# Designing a minibinder for a cyclin-dependent kinase regulatory subunit

The target, a eukaryotic cyclin-dependent kinase regulatory subunit: MSGTAHNGFYYSRKYYDDVYEYRHVIMPEEMVKKYNFDHLLSEQEWRGLGIQMSQGWVHYDYHKPEPNILMFRRPHDGNIPEDAQ

The starting 80-residue binder: QPSYSYYGYYSPEELGADPEEMKKVYELPLSASIEERIASIKRILKFLDKLEKKGKNLRLIRHLKQSAKTLLEMYRQMAQ

Computed backbone of the complex, before any changes:
Amino acid sequence: MSGTAHNGFYYSRKYYDDVYEYRHVIMPEEMVKKYNFDHLLSEQEWRGLGIQMSQGWVHYDYHKPEPNILMFRRPHDGNIPEDAQ
Amino acid sequence: QPSYSYYGYYSPEELGADPEEMKKVYELPLSASIEERIASIKRILKFLDKLEKKGKNLRLIRHLKQSAKTLLEMYRQMAQ
């Protein structure tokens, strides 16, 4: 059930505010039907689904109309890439 | 019944929104095509623009707009 080389996960580019960098991950729709998304996922849980990201990312919200879109954030060091918007 | 759900995101009161309007704007079936998902994000952006003019909770509304714009860009790239 984990992702394959084609795994079906899509990762957005990052965007920033003063405190956090943010990223969205779109998971396969069949996974949404399989899992009960009534809670925010721990790192162990979303890594267990096959989501691959560096350290420090926290699943902090869902995109309300599309629960297969998980919203992640982590603190940044103040260096915001000029092209990140 | 996963066609729609209101995850504990933000209340209409928190956004200064009419609850019935917000419910309609955020409706999207799980079977939605990528074009329908794009249309949904565009509806949400227009709705957030309307709320921004009311002036309540502007920081949150602007954050939600940035999130929606990022998703729109992502879906448009996927559709190519």
């Amino acid at each position: 059930m984990s992702g394959t080389a084609h795994n079906g996960f899509y990762y957005s580019r990052k965007y920033y505010d003063d405190v956090y960098e943010y990223r969205h991950v779109i998971m396969p729709e069949e996974m949404v039907k399989k899992y009960n998304f009534d809670h925010l996922l721990s790192e162990q849980e979303w890594r267990g689904l096959g989501i691959q990201m560096s350290q420090g990312w926290v699943h902090y919200d869902y995109h309300k109309p599309e629960p297969n879109i998980l919203m992640f954030r982590r603190p940044h060091d103040g260096n915001i890439p000029e092209d990140a918007q | 019944q996963p066609s729609y759900s209101y995850y504990g995101y933000y209340s209409p009161e928190e956004l200064g929104a009419d609850p019935e309007e917000m419910k309609k704007v955020y409706e999207l079936p799980l079977s939605a095509s990528i074009e329908e998902r794009i249309a949904s994000i565009k509806r949400i952006l227009k709705f957030l623009d309307k709320l921004e003019k009311k002036g309540k909770n502007l920081r949150l509304i602007r954050h939600l707009k940035q999130s929606a714009k990022t998703l729109l860009e992502m879906y448009r790239q996927m559709a190519q």

The binder's third helix lies across target strands bearing Tyr10, Tyr15, His24 and Ile26. Its other helices and loops meet the target's His63–Pro67 loop and nearby Glu29. All structures and outcomes here are computed rather than measured.

Each step mutates the current lead, initially the starting binder.

## Around the binding face

Q: Binder Tyr7 and Tyr10 graze target Lys64 and Asp61, respectively. How does Tyr7Trp/Tyr10Trp compare with the current lead in predicted affinity?

A: It matches closely and is not kept. Trp7 makes a backbone hydrogen bond with target Lys64 and Trp10 remains peripheral. Lost packing by binder Tyr9 and Thr70 may offset that bond.

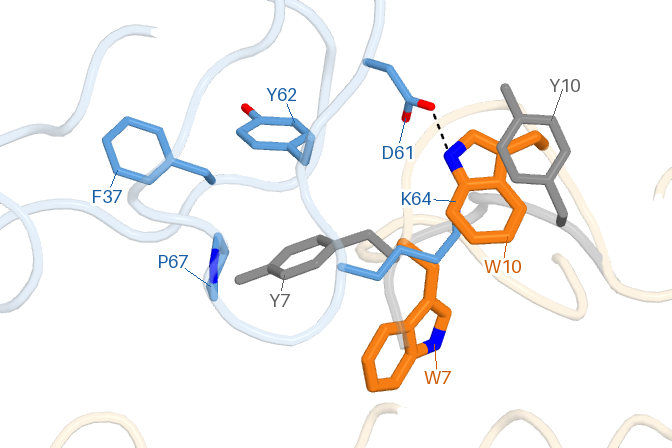
Tyr7Trp/Tyr10Trp near target Asp61 and Lys64, with old side chains gray, new ones orange and target residues blue. Here and below, any dashes link polar atoms that lie close in one sampled model; some don't hold up in repeat predictions, and the text doesn't count them.

Q: Binder Tyr7 grazes target Lys64, while Met74 nestles against target Tyr10, Tyr11, Ser12 and Ile26. Is Tyr7Trp/Met74Arg predicted to bind worse?

A: Yes, far worse, with no reliable placement on the target. Since Trp7 is tolerated above, the likelier cause is arginine's charge in a largely nonpolar patch.

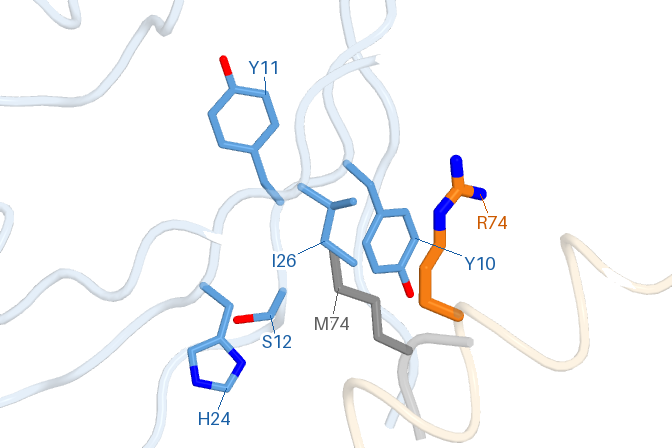
Met74Arg near target Tyr10, Ser12 and Ile26.

Q: Binder Arg37 forms salt bridges with target Glu29 and Glu66, and Ser67 hydrogen-bonds to target His24. After Arg37Glu/Ser67Asp, does modelled binding go down?

A: Yes, it goes down, and the bound arrangement is uncertain. Glu37 plausibly repels the glutamates, though Asp67 may contribute.

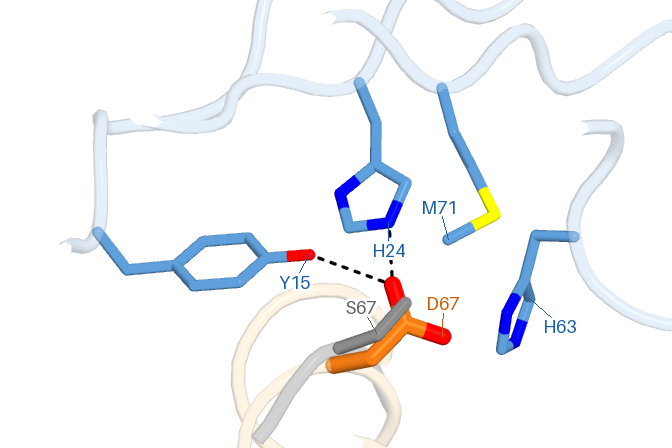
Ser67Asp near target Tyr15 and His24.

Q: Binder Arg37 pairs with those glutamates, and Thr70 rests against target Tyr15 and His24. How does Arg37Phe/Thr70Arg compare?

A: Its predicted affinity falls short, and its contacts cannot be trusted. Phenylalanine cannot form salt bridges, and arginine may crowd the strands.

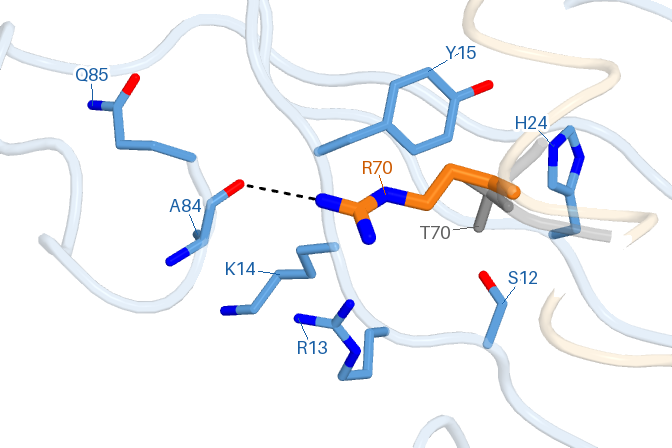
Thr70Arg near target Arg13, Tyr15 and His24.

Q: Binder Leu28 touches target Pro65 and Glu66, while Arg37 bridges target Glu29 and Glu66. Is Leu28Asn/Arg37Lys expected to bind worse?

A: No, better, and it becomes the current lead. Lys37 keeps both salt bridges and Asn28 still touches target Pro65. Binder Pro29 now meets target Pro65 and Glu66, and Leu30 reaches target Glu29. The loop may sit more snugly, though neither mutation can be credited alone.

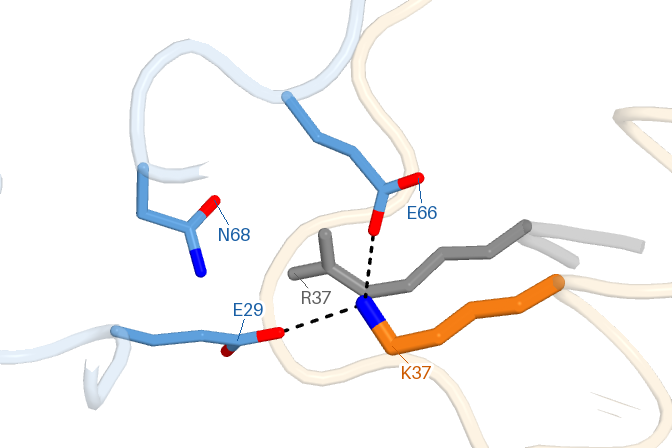
Arg37Lys near target Glu29 and Glu66.

## The third helix and the binder's loops

Q: Binder Thr70 touches target Tyr15 and His24, and Leu71 sits among target His24, His63 and Ile69. Does Thr70His/Leu71Lys lower predicted binding?

A: Yes, sharply, leaving no dependable model of the complex. Burying lysine's charge is probably costly, and histidine may also fit poorly.

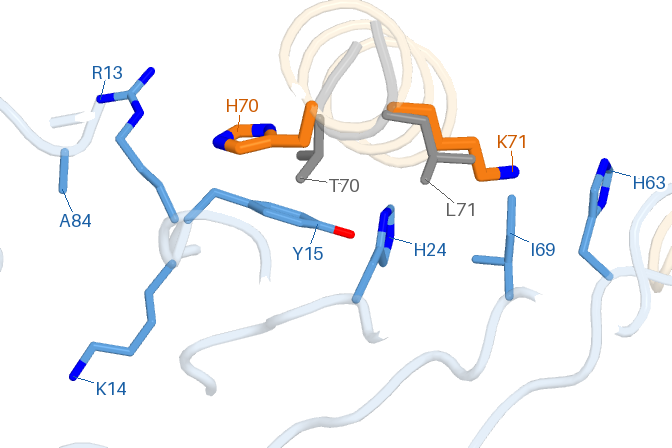
Thr70His/Leu71Lys near target Tyr15, His24 and Ile69.

Q: Binder Tyr26 leans on target Pro65, and Gln66 on target Tyr15. How does Tyr26Glu/Gln66Asn compare?

A: It falls short in predicted affinity. Asn66 still reaches target Tyr15, but Glu26 moves to target Lys64, and binder Pro29 and Leu30 lose their packing. Removing the aromatic ring may loosen this region.

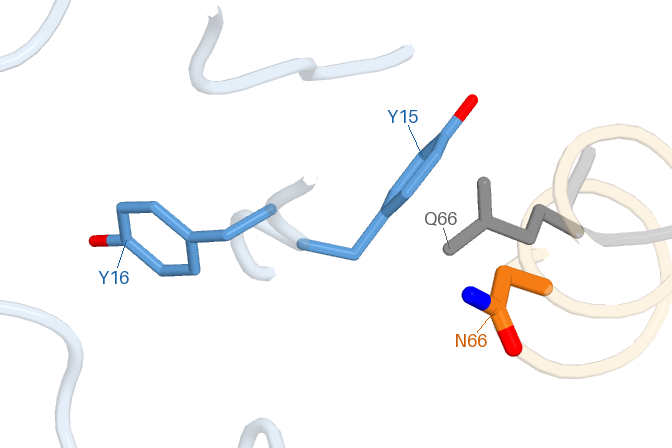
Gln66Asn near target Tyr15 and Tyr16.

Q: Binder Leu30 touches target Glu29, and Glu73 forms a salt bridge with target Arg13. Is Leu30Glu/Glu73Arg predicted to bind worse?

A: No, about equally, so the current lead stays. Neither new residue holds a lasting contact, but the binder shifts, bringing its Ser5 and Tyr6 against target His63, which may compensate.

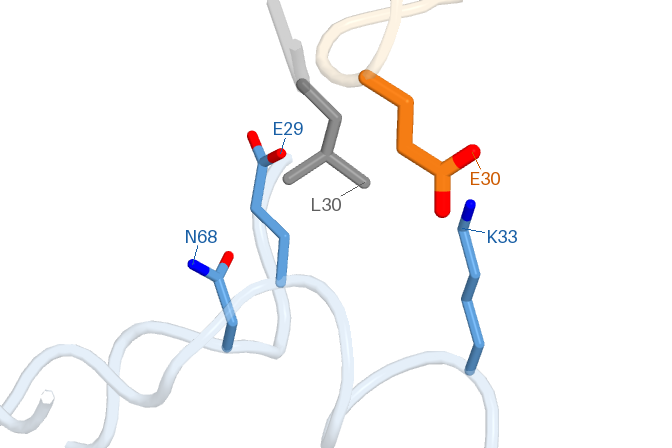
Leu30Glu near target Glu29, Lys33 and Asn68.

Q: Binder Asn28 touches target Pro65, and Leu30 target Glu29. After Asn28Leu/Leu30Phe, does computed binding go down?

A: Yes, it goes down. Leu28 regains target Glu66, but Phe30 finds no stable partner and binder Pro29 loses its packing. These hydrophobic replacements may unseat the loop.

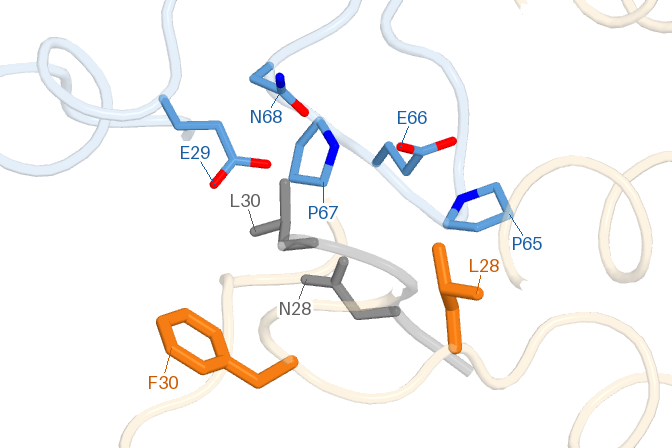
Asn28Leu/Leu30Phe near target Glu29, Pro65 and Glu66.

Q: Binder Asn28 meets target Pro65, and Gln66 target Tyr15. How does Asn28Trp/Gln66Ile compare?

A: Predicted affinity falls short. Ile66 retains target Tyr15, and Trp28 spreads over target His63, Pro65 and Glu66, yet binder Pro29 and Leu30 disengage. Again, a bulkier residue 28 seems to gain contacts at its neighbors' expense.

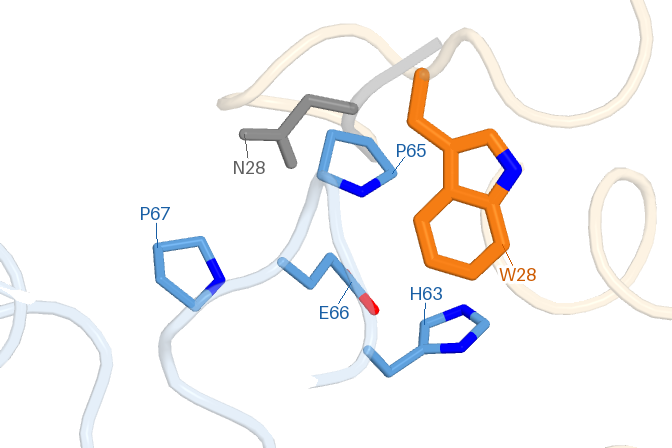
Asn28Trp near target His63, Pro65 and Glu66.

Q: Binder Tyr6 brushes target Phe37, and Thr70 touches target Tyr15 and, in the starting model, His24. Is Tyr6His/Thr70Gln expected to bind worse?

A: Yes, worse. His6 has no persistent contact, while Gln70 lies against target Ser12 and Tyr15. These modest changes do not clearly explain the loss.

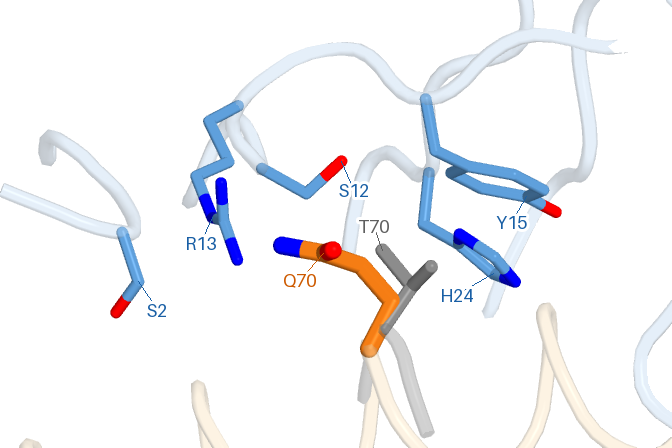
Thr70Gln near target Ser12, Tyr15 and His24.

Q: Binder Leu71 contacts target His24, His63 and Ile69, and Glu73 pairs with target Arg13. Does Leu71Phe/Glu73Asp lower modelled binding?

A: Yes, it drops. Phe71 adds target Met71, but Asp73 loses the salt bridge and the binder shifts, rearranging its loop contacts. The ring may be too large, or the acid too short.

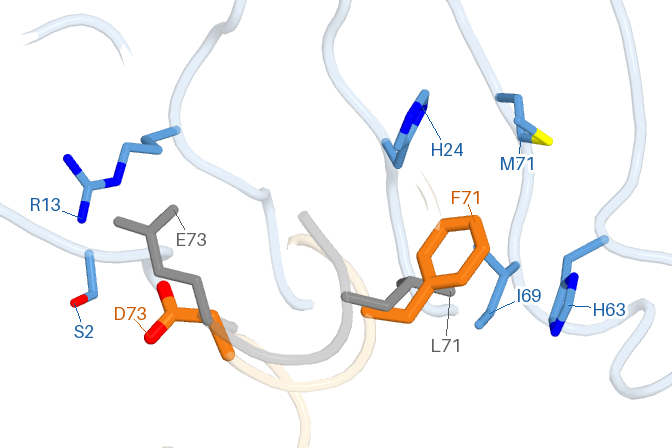
Leu71Phe/Glu73Asp near target Arg13, His24 and Met71.

## Around target Tyr15 and Glu66

Q: Binder Ile41 has no regular target partner, and Gln66 rests on target Tyr15. How does Ile41Lys/Gln66Met compare?

A: It outperforms the current lead in predicted affinity and replaces it. Lys41 lies against target His63, hydrogen-bonds to it and forms a salt bridge with target Glu66. These additions plausibly explain the gain, although Met66, still on target Tyr15, may also suit that ring.

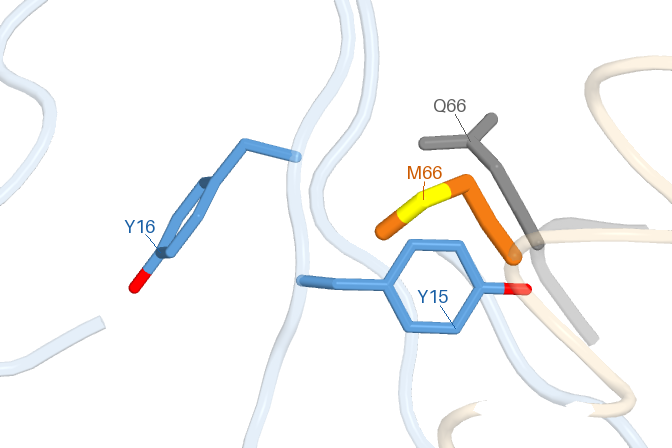
Gln66Met near target Tyr15 and Tyr16.

Q: The binder's own His63 touches target Tyr15, Tyr22 and Tyr60, hydrogen-bonding to the last, and Met66 touches target Tyr15. Is His63Lys/Met66Arg predicted to bind worse?

A: No, about equally, and it is not kept. Lys63 only skims target Asp17 and Tyr22. Arg66 retains target Tyr15 and hydrogen-bonds to the backbone of target Ala84, perhaps balancing the loss.

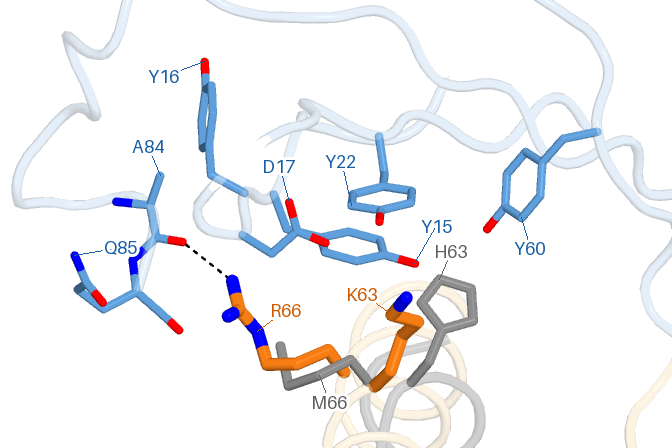
His63Lys/Met66Arg near target Tyr15, Tyr22, Tyr60 and Ala84.

Q: Binder Tyr26 rests on target Pro65, while Tyr75 touches target Ile26 and hydrogen-bonds to target Glu66. After Tyr26Asn/Tyr75Glu, does predicted binding go down?

A: Yes, it goes down. Asn26 hardly reaches target Pro65, and Glu75 sits close to target Glu66, likely repelling it. Binder Lys37 loses its bridge to that glutamate, and Lys41 lets go of target His63.

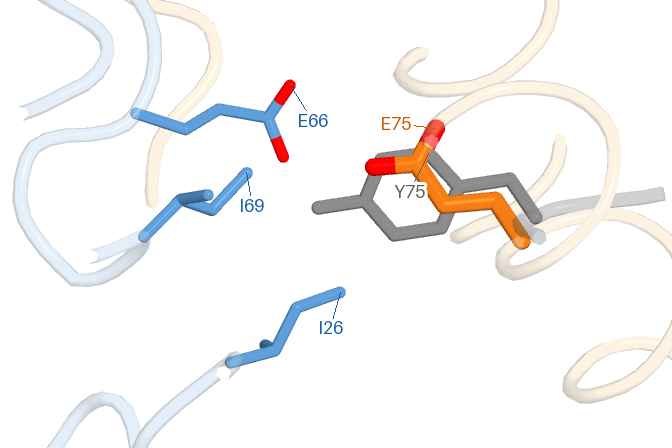
Tyr75Glu near target Ile26, Glu66 and Ile69.

## The loop facing target Pro65

Q: Binder Pro29 lies against target Pro65 and Glu66, while Ile61 makes no lasting target contact. How does Pro29Lys/Ile61Val compare?

A: It far outperforms the current lead in predicted affinity and takes its place. Lys29 forms a backbone-to-backbone hydrogen bond with target Pro65, which binder Asn28 no longer packs against. Proline lacks an amide hydrogen, so replacing it probably supplies the donor. An indirect effect of Val61 remains possible.

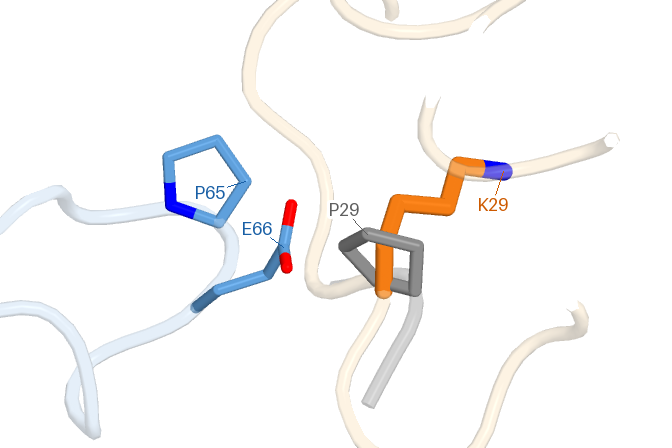
Pro29Lys near target Pro65 and Glu66.

Q: Binder Lys29 bonds to the backbone of target Pro65, and Lys41 engages target His63 and Glu66. Is Lys29Met/Lys41Pro expected to bind worse?

A: Yes, far worse. Met29 keeps the backbone bond and adds packing, whereas Pro41 loses the lysine's contacts. Proline is the likelier cause and may also distort the second helix.

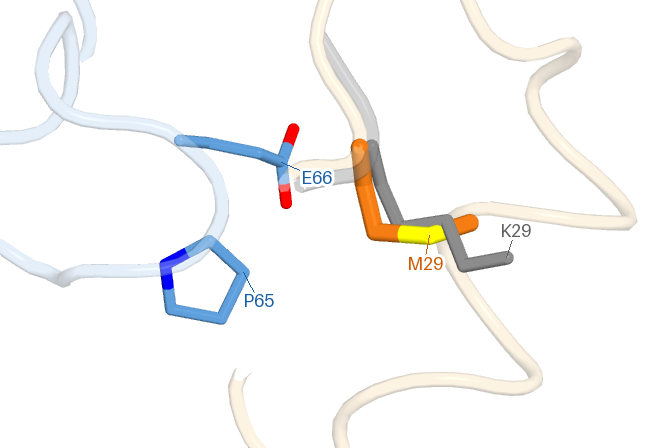
Lys29Met near target Pro65 and Glu66.

## The whole interface

The best design carries Leu28Asn/Pro29Lys/Arg37Lys/Ile41Lys/Ile61Val/Gln66Met. It is predicted to bind far better than the start, with a confidently modelled interface.

Its sequence: QPSYSYYGYYSPEELGADPEEMKKVYENKLSASIEEKIASKKRILKFLDKLEKKGKNLRLVRHLKMSAKTLLEMYRQMAQ

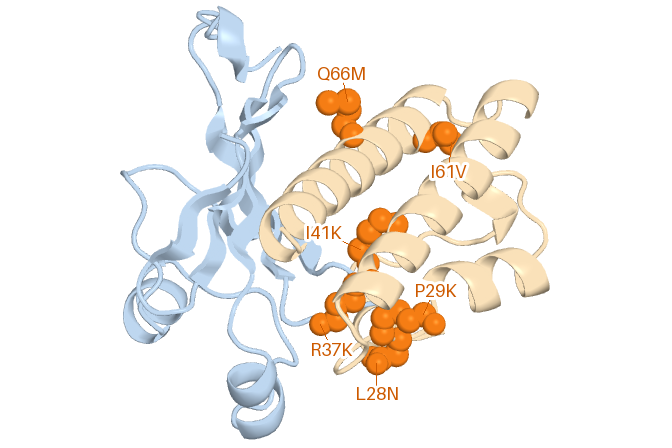
The final complex, with the target pale blue, the binder pale orange and side chains that differ from the start as orange spheres.

Because mutations come in pairs, individual preferences are inferences. Along the target's strands, the predictions favor nonpolar binder Leu71 and Met74, compact Thr70, and aromatic Tyr75, whose hydroxyl can bond to target Glu66. Near the target's loop, they favor positive side chains at binder positions 37 and 41, a ring at 26, a small polar residue at 28, and a free backbone amide at 29. Binder positions 7, 10, 63 and 66 appear more tolerant.

The predictions argue against charges at binder positions 71 and 74, acids at 37 and 75, added bulk at 28 and 70, and proline at 29 or 41.